Substitutions in a nanobody designed against UPF0145 protein PERMA_0324

The nanobody covers a largely hydrophobic surface of UPF0145 protein PERMA_0324 from Persephonella marina, where helices and strands present aliphatic and aromatic side chains alongside several arginines. All structures are predicted, and every binding outcome is computed from them rather than measured.

Target sequence: MIITTTDFIEGKKIRDYKGVVSKEAVIGVNIIRDVFAKVRDIVGGRSAAYEKELTNARNQILEELKEEARNLGANAVIGINFSYEMYQSMLLVSVWGTAVVVE

Starting binder: QVQLVESGGGLVQPGGSLRLSCAASGFTFNSDILIIMGWFRQAPGQGLEAVAAILWQAPLAYYADSVKGRFTISRDNSKNTLYLQMNSLRAEDTAVYYCAAVEIDLLDSGGVEDYWGQGTLVTVSS

Backbone model:
Amino acid sequence: MIITTTDFIEGKKIRDYKGVVSKEAVIGVNIIRDVFAKVRDIVGGRSAAYEKELTNARNQILEELKEEARNLGANAVIGINFSYEMYQSMLLVSVWGTAVVVE
Amino acid sequence: QVQLVESGGGLVQPGGSLRLSCAASGFTFNSDILIIMGWFRQAPGQGLEAVAAILWQAPLAYYADSVKGRFTISRDNSKNTLYLQMNSLRAEDTAVYYCAAVEIDLLDSGGVEDYWGQGTLVTVSS
């Protein structure tokens, strides 16, 4: 499934609009510490520990978003946007986009 | 091209205060790019230590245990500037302080980039 921040996918036409999809995740200060405090140990711009923790958080949000779009019968999500809010001393990360069928 | 320029270092007596600044430029503030900015320090004969970090998108901060209650990290997004207010300074705070930034692309599993300033020297001594 294609996901993009743009309102279109080059070379494809939007056949159908299936609706808005959204997902949320909470990020604690531990993730901020782990990413920042380990930056000096990164070979090639990351460490294996950072990649696993960060990958799990991103995959949770993005895979859940894609699954919601898939359940609506979409094959792409366009207009992806993120927002960040403080929630009980944690970071709430929201992602949303428009589920579409492209051909 | 991200550039980070530190200032505000110098000589201070124990118990004194300093405020470090880090002027940032060249960031692309897309919603899918999570930005963590903060400070490392390196004392003579020691490795780099993360001191404090803050999200650019929200006032969520981390502090090393060695500086909690004495240092405050903050940002002024209108000036693209990061600050470190250092109070109750001790001799063991003597170090070169580096501003650093990490960009995390939430849509790209390999999209982590780091950027560093040149460093500013803080000396805590009588």

Numbering is sequential along each chain, not by an antibody scheme. Initially, CDR1 lies against target strand residues Asn81, Phe82 and Tyr84, and CDR2 meets target Ile32 and Met86. The framework covers helical Phe36 and Val39 of the target, while CDR3 reaches its Arg58 and Phe82. Each step modifies the parent sequence, the best design so far, and all substitutions are in the binder.

For Gly110Glu in CDR3, the model expects binding to hold. The glycine backbone hydrogen-bonds to target Arg46, whereas glutamate only grazes that residue, suggesting that the bond is dispensable. The parent sequence stays.

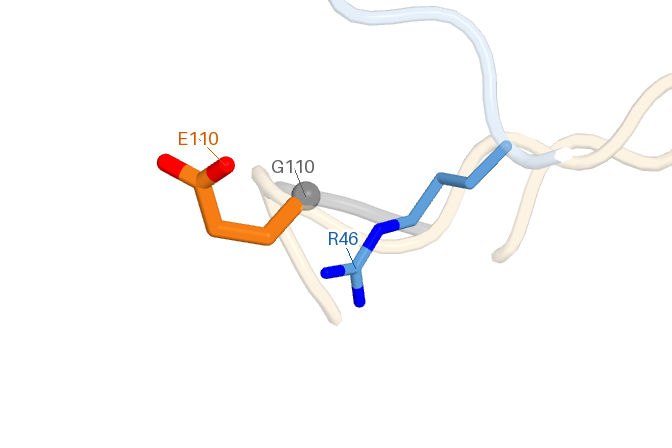
Gly110Glu near target Arg46, with the old residue in gray, the new side chain in orange and the target in blue. Only one of the repeated predictions is pictured each time, with dashes for its possible hydrogen bonds; the text counts only contacts that most of the models share.

Val112Asn/Asp114Leu, also in CDR3, has a predicted affinity matching that of the parent sequence. Position 112 remains at the fringe of the interface, and leucine rests on target Val39 as aspartate does. Binder Ala50 and Val102 lose contact with target Phe36 and Val39, respectively. The pair is not kept.

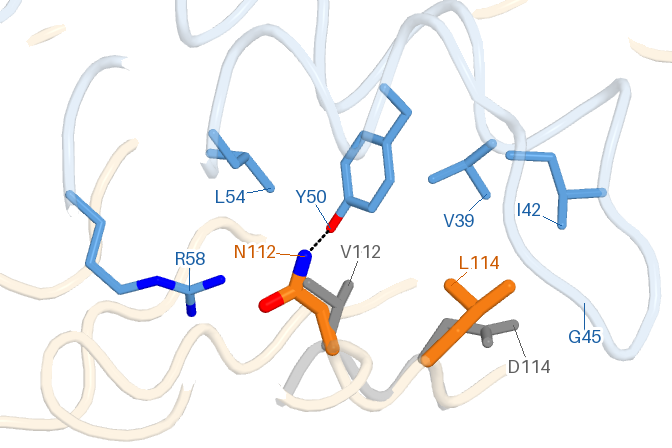
Val112Asn/Asp114Leu with target Val39, Tyr50, Leu54 and Arg58.

Leu107Arg leaves the nanobody a far weaker binder in the model. This CDR3 leucine sits among target Leu62, Ile80 and Phe82, a nonpolar patch probably ill suited to a charged side chain. The variant cannot be placed reliably and is dropped.

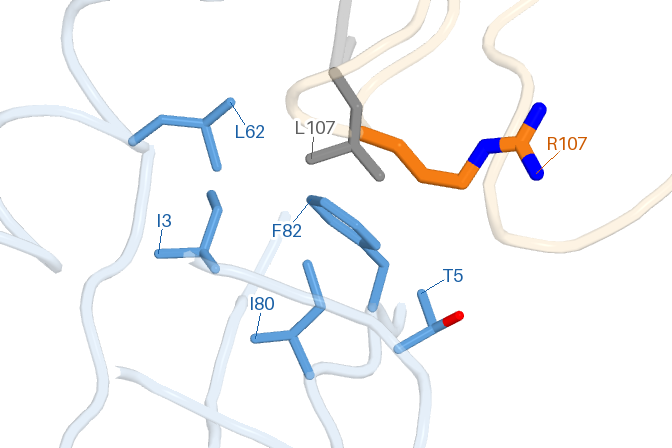
Leu107Arg with target Leu62, Ile80 and Phe82.

For the neighboring Leu106Glu, binding is expected to fall sharply. Leucine lies against target Arg58, Phe82 and Tyr84. Although glutamate could in principle pair with the arginine, no dependable complex emerges, perhaps because burying a carboxylate against aromatic rings is costly. Leucine stays.

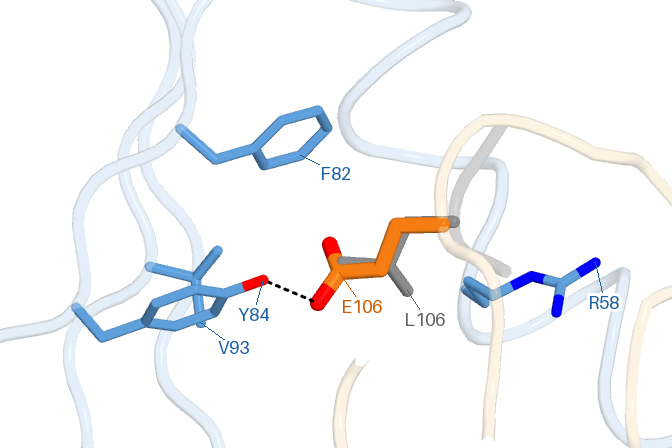
Leu106Glu with target Arg58, Phe82, Tyr84 and Val93.

With Tyr62Asn/Leu107His, computed affinity drops far below that of the parent sequence. The step replaces a CDR2 ring resting on target Arg33 and the leucine beside target Ile80 and Phe82. Reduced hydrophobic packing is a plausible cause, but the new arrangement is uncertain and the two effects cannot be separated. Neither is retained.

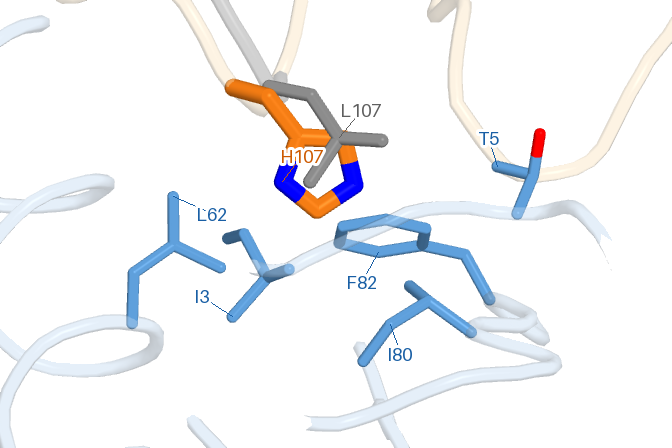
Leu107His laid onto the earlier design's pose, with target Leu62, Ile80 and Phe82.

Pro59Leu in CDR2 yields a weaker predicted binder. Proline touches target Met86, whereas leucine finds no consistent partner, and binder Asp105 loses its backbone hydrogen bond to target Arg58. Leucine may favor a different loop shape, though the contacts alone do not settle the cause. The parent sequence is unchanged.

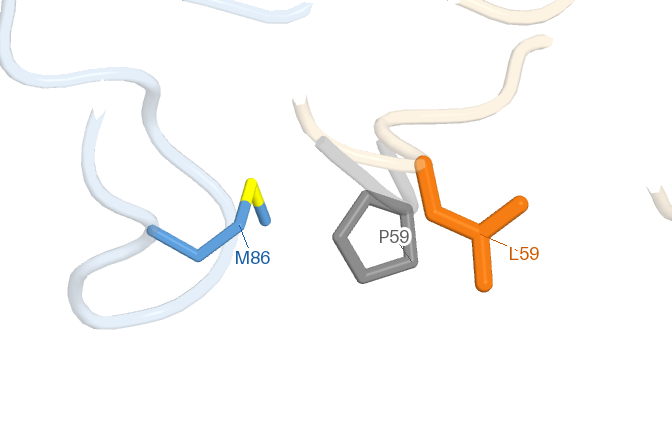
Pro59Leu beside target Met86.

For Ser31Asp in CDR1, the model expects binding to fall. Aspartate preserves packing against target Phe82 and a main-chain hydrogen bond to target Tyr84, but loses serine's bonds to target Asn81 and the Phe82 backbone. A hydroxyl can donate a hydrogen bond and a carboxylate cannot, which may explain the difference. Serine is kept.

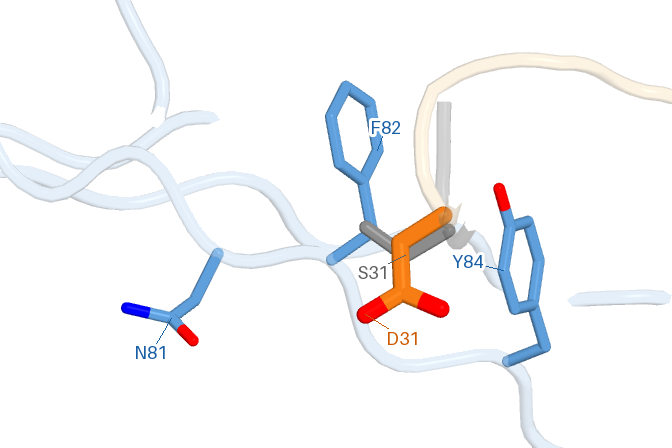
Ser31Asp with target Asn81, Phe82 and Tyr84.

With Leu55Ile/Leu60Val/Val102Tyr/Leu107Pro, modelled affinity decreases greatly. In the parent sequence, the two CDR2 leucines together cover target Ile32, Met86 and Leu91, while binder Val102 meets target Val39. The variant has no trustworthy placement and is discarded. Losing binder Leu107 again may be enough, but any of the four changes could contribute.

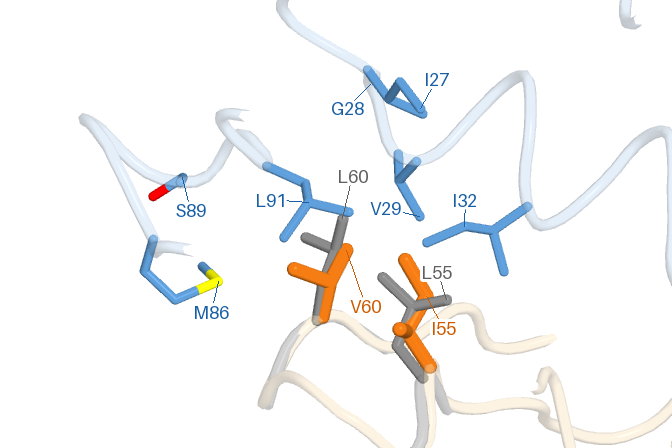
Leu55Ile/Leu60Val superimposed on the earlier design's pose, with target Val29, Ile32, Met86 and Leu91.

Ser109Asp/Gly110Asp leaves an equally good binder, as computed. Both CDR3 positions give up backbone hydrogen bonds to target Arg46, and Asp109 forms a salt bridge with target Arg58. That arginine switches backbone partners from binder Asp105 to Leu106, while binder Leu55 leaves target Ile32. Gains and losses appear to cancel, and the pair is not adopted.

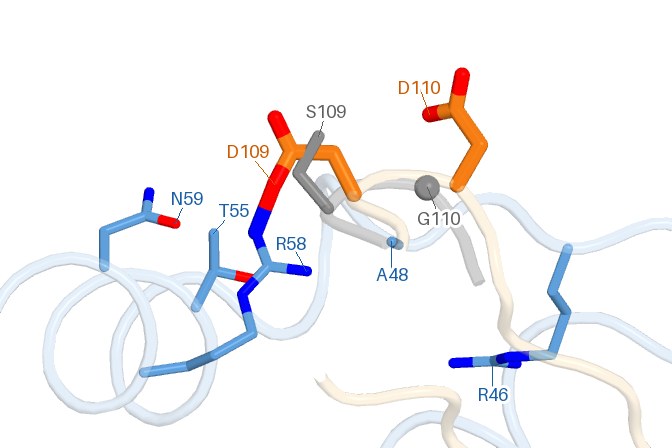
Ser109Asp/Gly110Asp with target Arg46, Thr55 and Arg58.

For Ser31Ala/Ala58Leu, predicted binding falls. Leu58 in CDR2 extends its contact from target Met86 to Tyr84 and Glu85, and binder Leu34 gains target Leu91. However, Ala31 lacks the same hydrogen bonds as Asp31, which again suggests a role for the hydroxyl without clearing Leu58. Both are set aside.

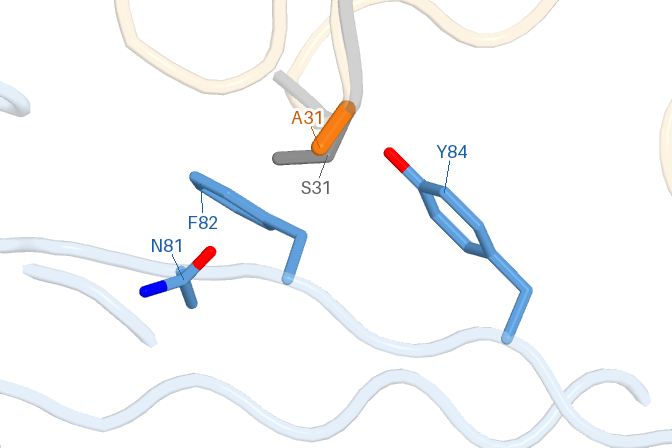
Ser31Ala with target Asn81, Phe82 and Tyr84.

Tyr62Trp/Ile104Tyr gives a modelled affinity level with that of the parent sequence. Tryptophan keeps target Arg33 and adds Ile32. In CDR3, Tyr104 keeps target Leu54 but trades Val35 for a hydrogen bond to Thr55, and target Arg58 again moves from binder Asp105 to Leu106. The larger rings seem to fit without net benefit and are not kept.

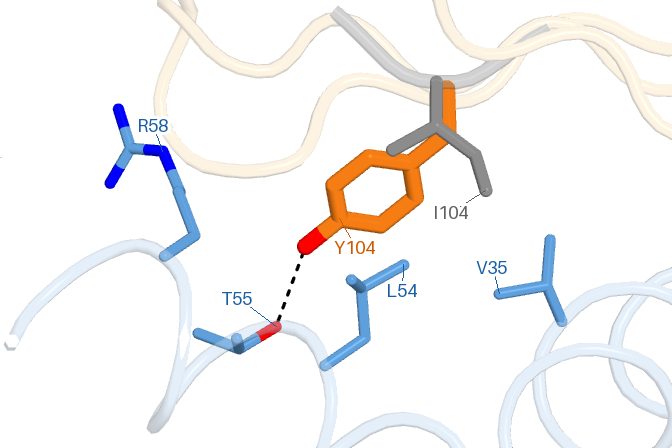
Ile104Tyr with target Val35, Leu54, Thr55 and Arg58.

Pro59Phe/Tyr62Lys/Leu106Tyr/Gly111Trp leaves a much weaker binder in the model. The step alters the CDR2 residues touching target Met86 and Arg33, enlarges the leucine against target Phe82 and Tyr84, and adds bulk at a CDR3 glycine with no regular partner. Crowding is possible, but without a reliable complex no single cause can be assigned. None is carried forward.

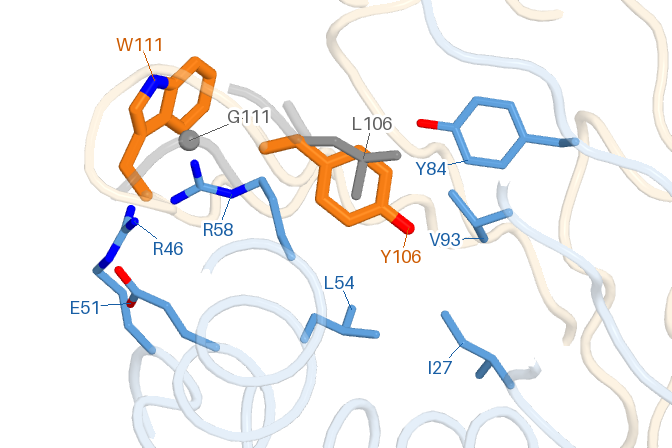
Leu106Tyr/Gly111Trp with target Arg46, Leu54, Arg58 and Tyr84.

For Asp108Pro in CDR3, the model expects binding to rise. Aspartate's backbone hydrogen-bonds to target Arg58, whereas proline lies against target Leu62, and binder Leu107 makes the opposite exchange. Binder Asp32 and Leu106 also gain target Thr5 and Ile61, respectively. Proline may help by stiffening the loop and removing a charge beside the nonpolar patch. This variant becomes the parent sequence.

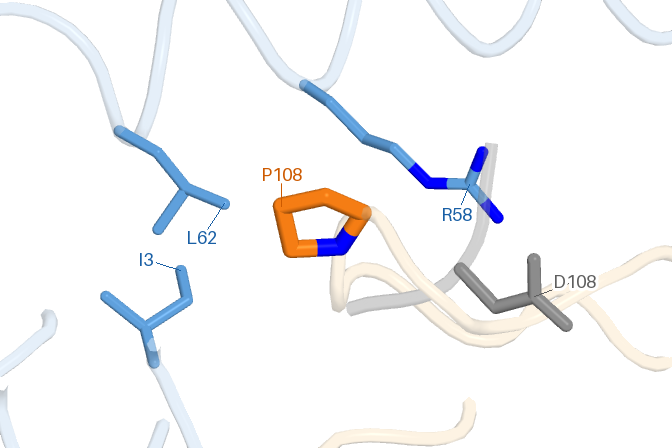
Asp108Pro with target Ile3, Arg58 and Leu62.

With Leu55Val/Asp114Asn, predicted affinity increases. Valine keeps leucine's contacts with target Ile32 and Leu91, and asparagine stays on target Val39 but gives up a salt bridge to target Arg46. Binder Leu34 and Ala58 gain target Leu91 and Glu85, respectively, while binder Ile104 leaves target Val35. The smaller valine may let its neighbors settle closer, though the contacts offer no clear explanation. Both substitutions are kept.

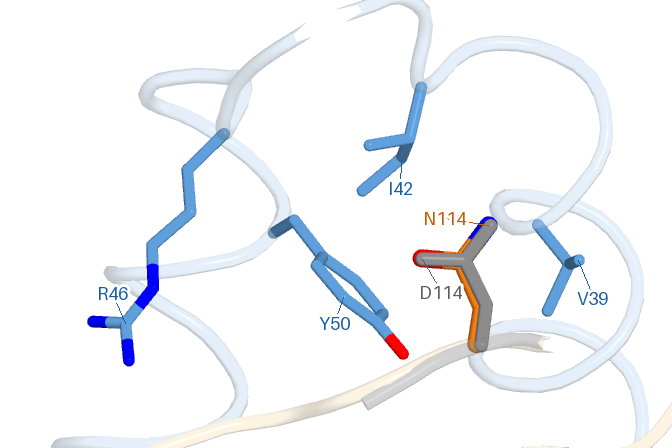
Asp114Asn with target Val39, Ile42, Arg46 and Tyr50.

Asp32Glu/Pro59Gly/Ser109Glu/Gly110Asp makes the nanobody a stronger predicted binder. Glu32 in CDR1 still rests on target Phe82, Gly59 only brushes target Met86, and position 109 remains without a stable partner. Asp110 replaces glycine's backbone bond to target Arg58 with a salt bridge and meets target Tyr50. Binder Ile104 and Asp105 also engage that tyrosine, the latter leaving target Arg58, while binder Leu106 gains the arginine and Pro108 leaves target Leu62. This network may account for the gain, but Asp110 is not isolated here and brought no net benefit in an earlier pair. All four enter the parent sequence.

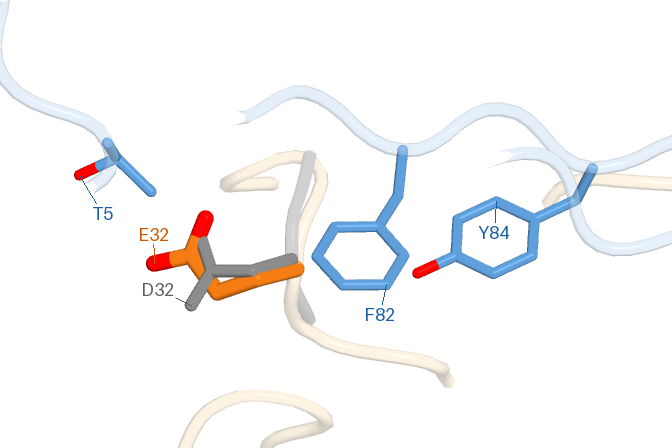
Asp32Glu with target Thr5, Phe82 and Tyr84.

For Leu106Ile/Val112Trp, binding is expected to fall. Isoleucine keeps target Arg58, Phe82 and Tyr84. Tryptophan retains valine's backbone bond to target Ser47 and contact with Tyr50, adding target Val35, Ala49 and Glu51. Binder Pro108 regains target Leu62, but binder Ile104 and Asp105 lose target Tyr50. The large ring may displace them, or isoleucine's branching may fit less well. Neither is retained.

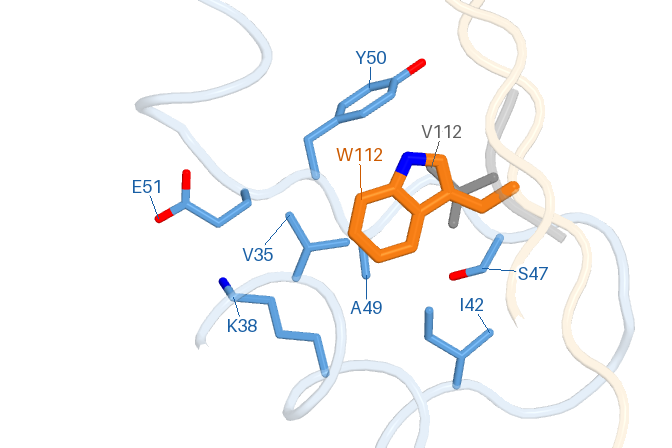
Val112Trp with target Val35, Ser47, Ala49, Tyr50 and Glu51.

The best design overall carries Asp32Glu/Leu55Val/Pro59Gly/Asp108Pro/Ser109Glu/Gly110Asp/Asp114Asn. It is predicted to bind far better than the starting binder, with a confidently modelled interface.

Final binder: QVQLVESGGGLVQPGGSLRLSCAASGFTFNSEILIIMGWFRQAPGQGLEAVAAIVWQAGLAYYADSVKGRFTISRDNSKNTLYLQMNSLRAEDTAVYYCAAVEIDLLPEDGVENYWGQGTLVTVSS

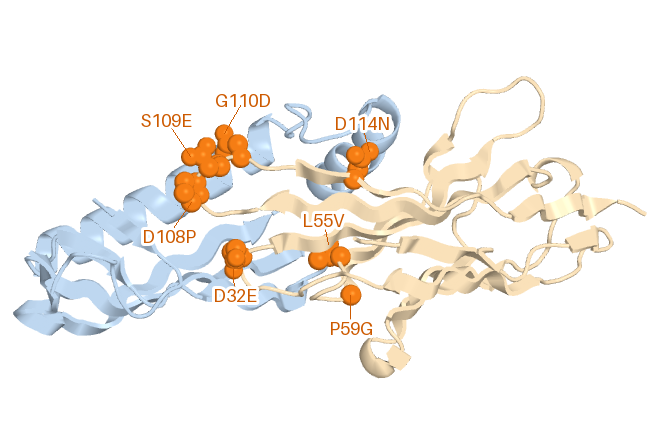
The whole final complex, with the target in pale blue, the binder in pale orange and side chains that differ from the start as orange spheres.

The predictions favor a hydrophobic center, with binder leucines at 106 and 107 against the target patch around Ile80, Phe82 and Tyr84, and a serine at binder position 31 hydrogen-bonding to the same strand. Aliphatic residues at binder positions 55 and 60 cover target Leu91, while framework Phe40 and Trp116 lie on the helix bearing target Phe36 and Val39. Around this center, the predictions favor proline at binder position 108 and, in combination with other changes, valine at 55, asparagine at 114 and an aspartate at 110 that pairs with target Arg58. They disfavor charge at binder positions 106 and 107, loss of the hydroxyl at 31 and leucine at 59, and they do not reward bulk merely for adding contacts.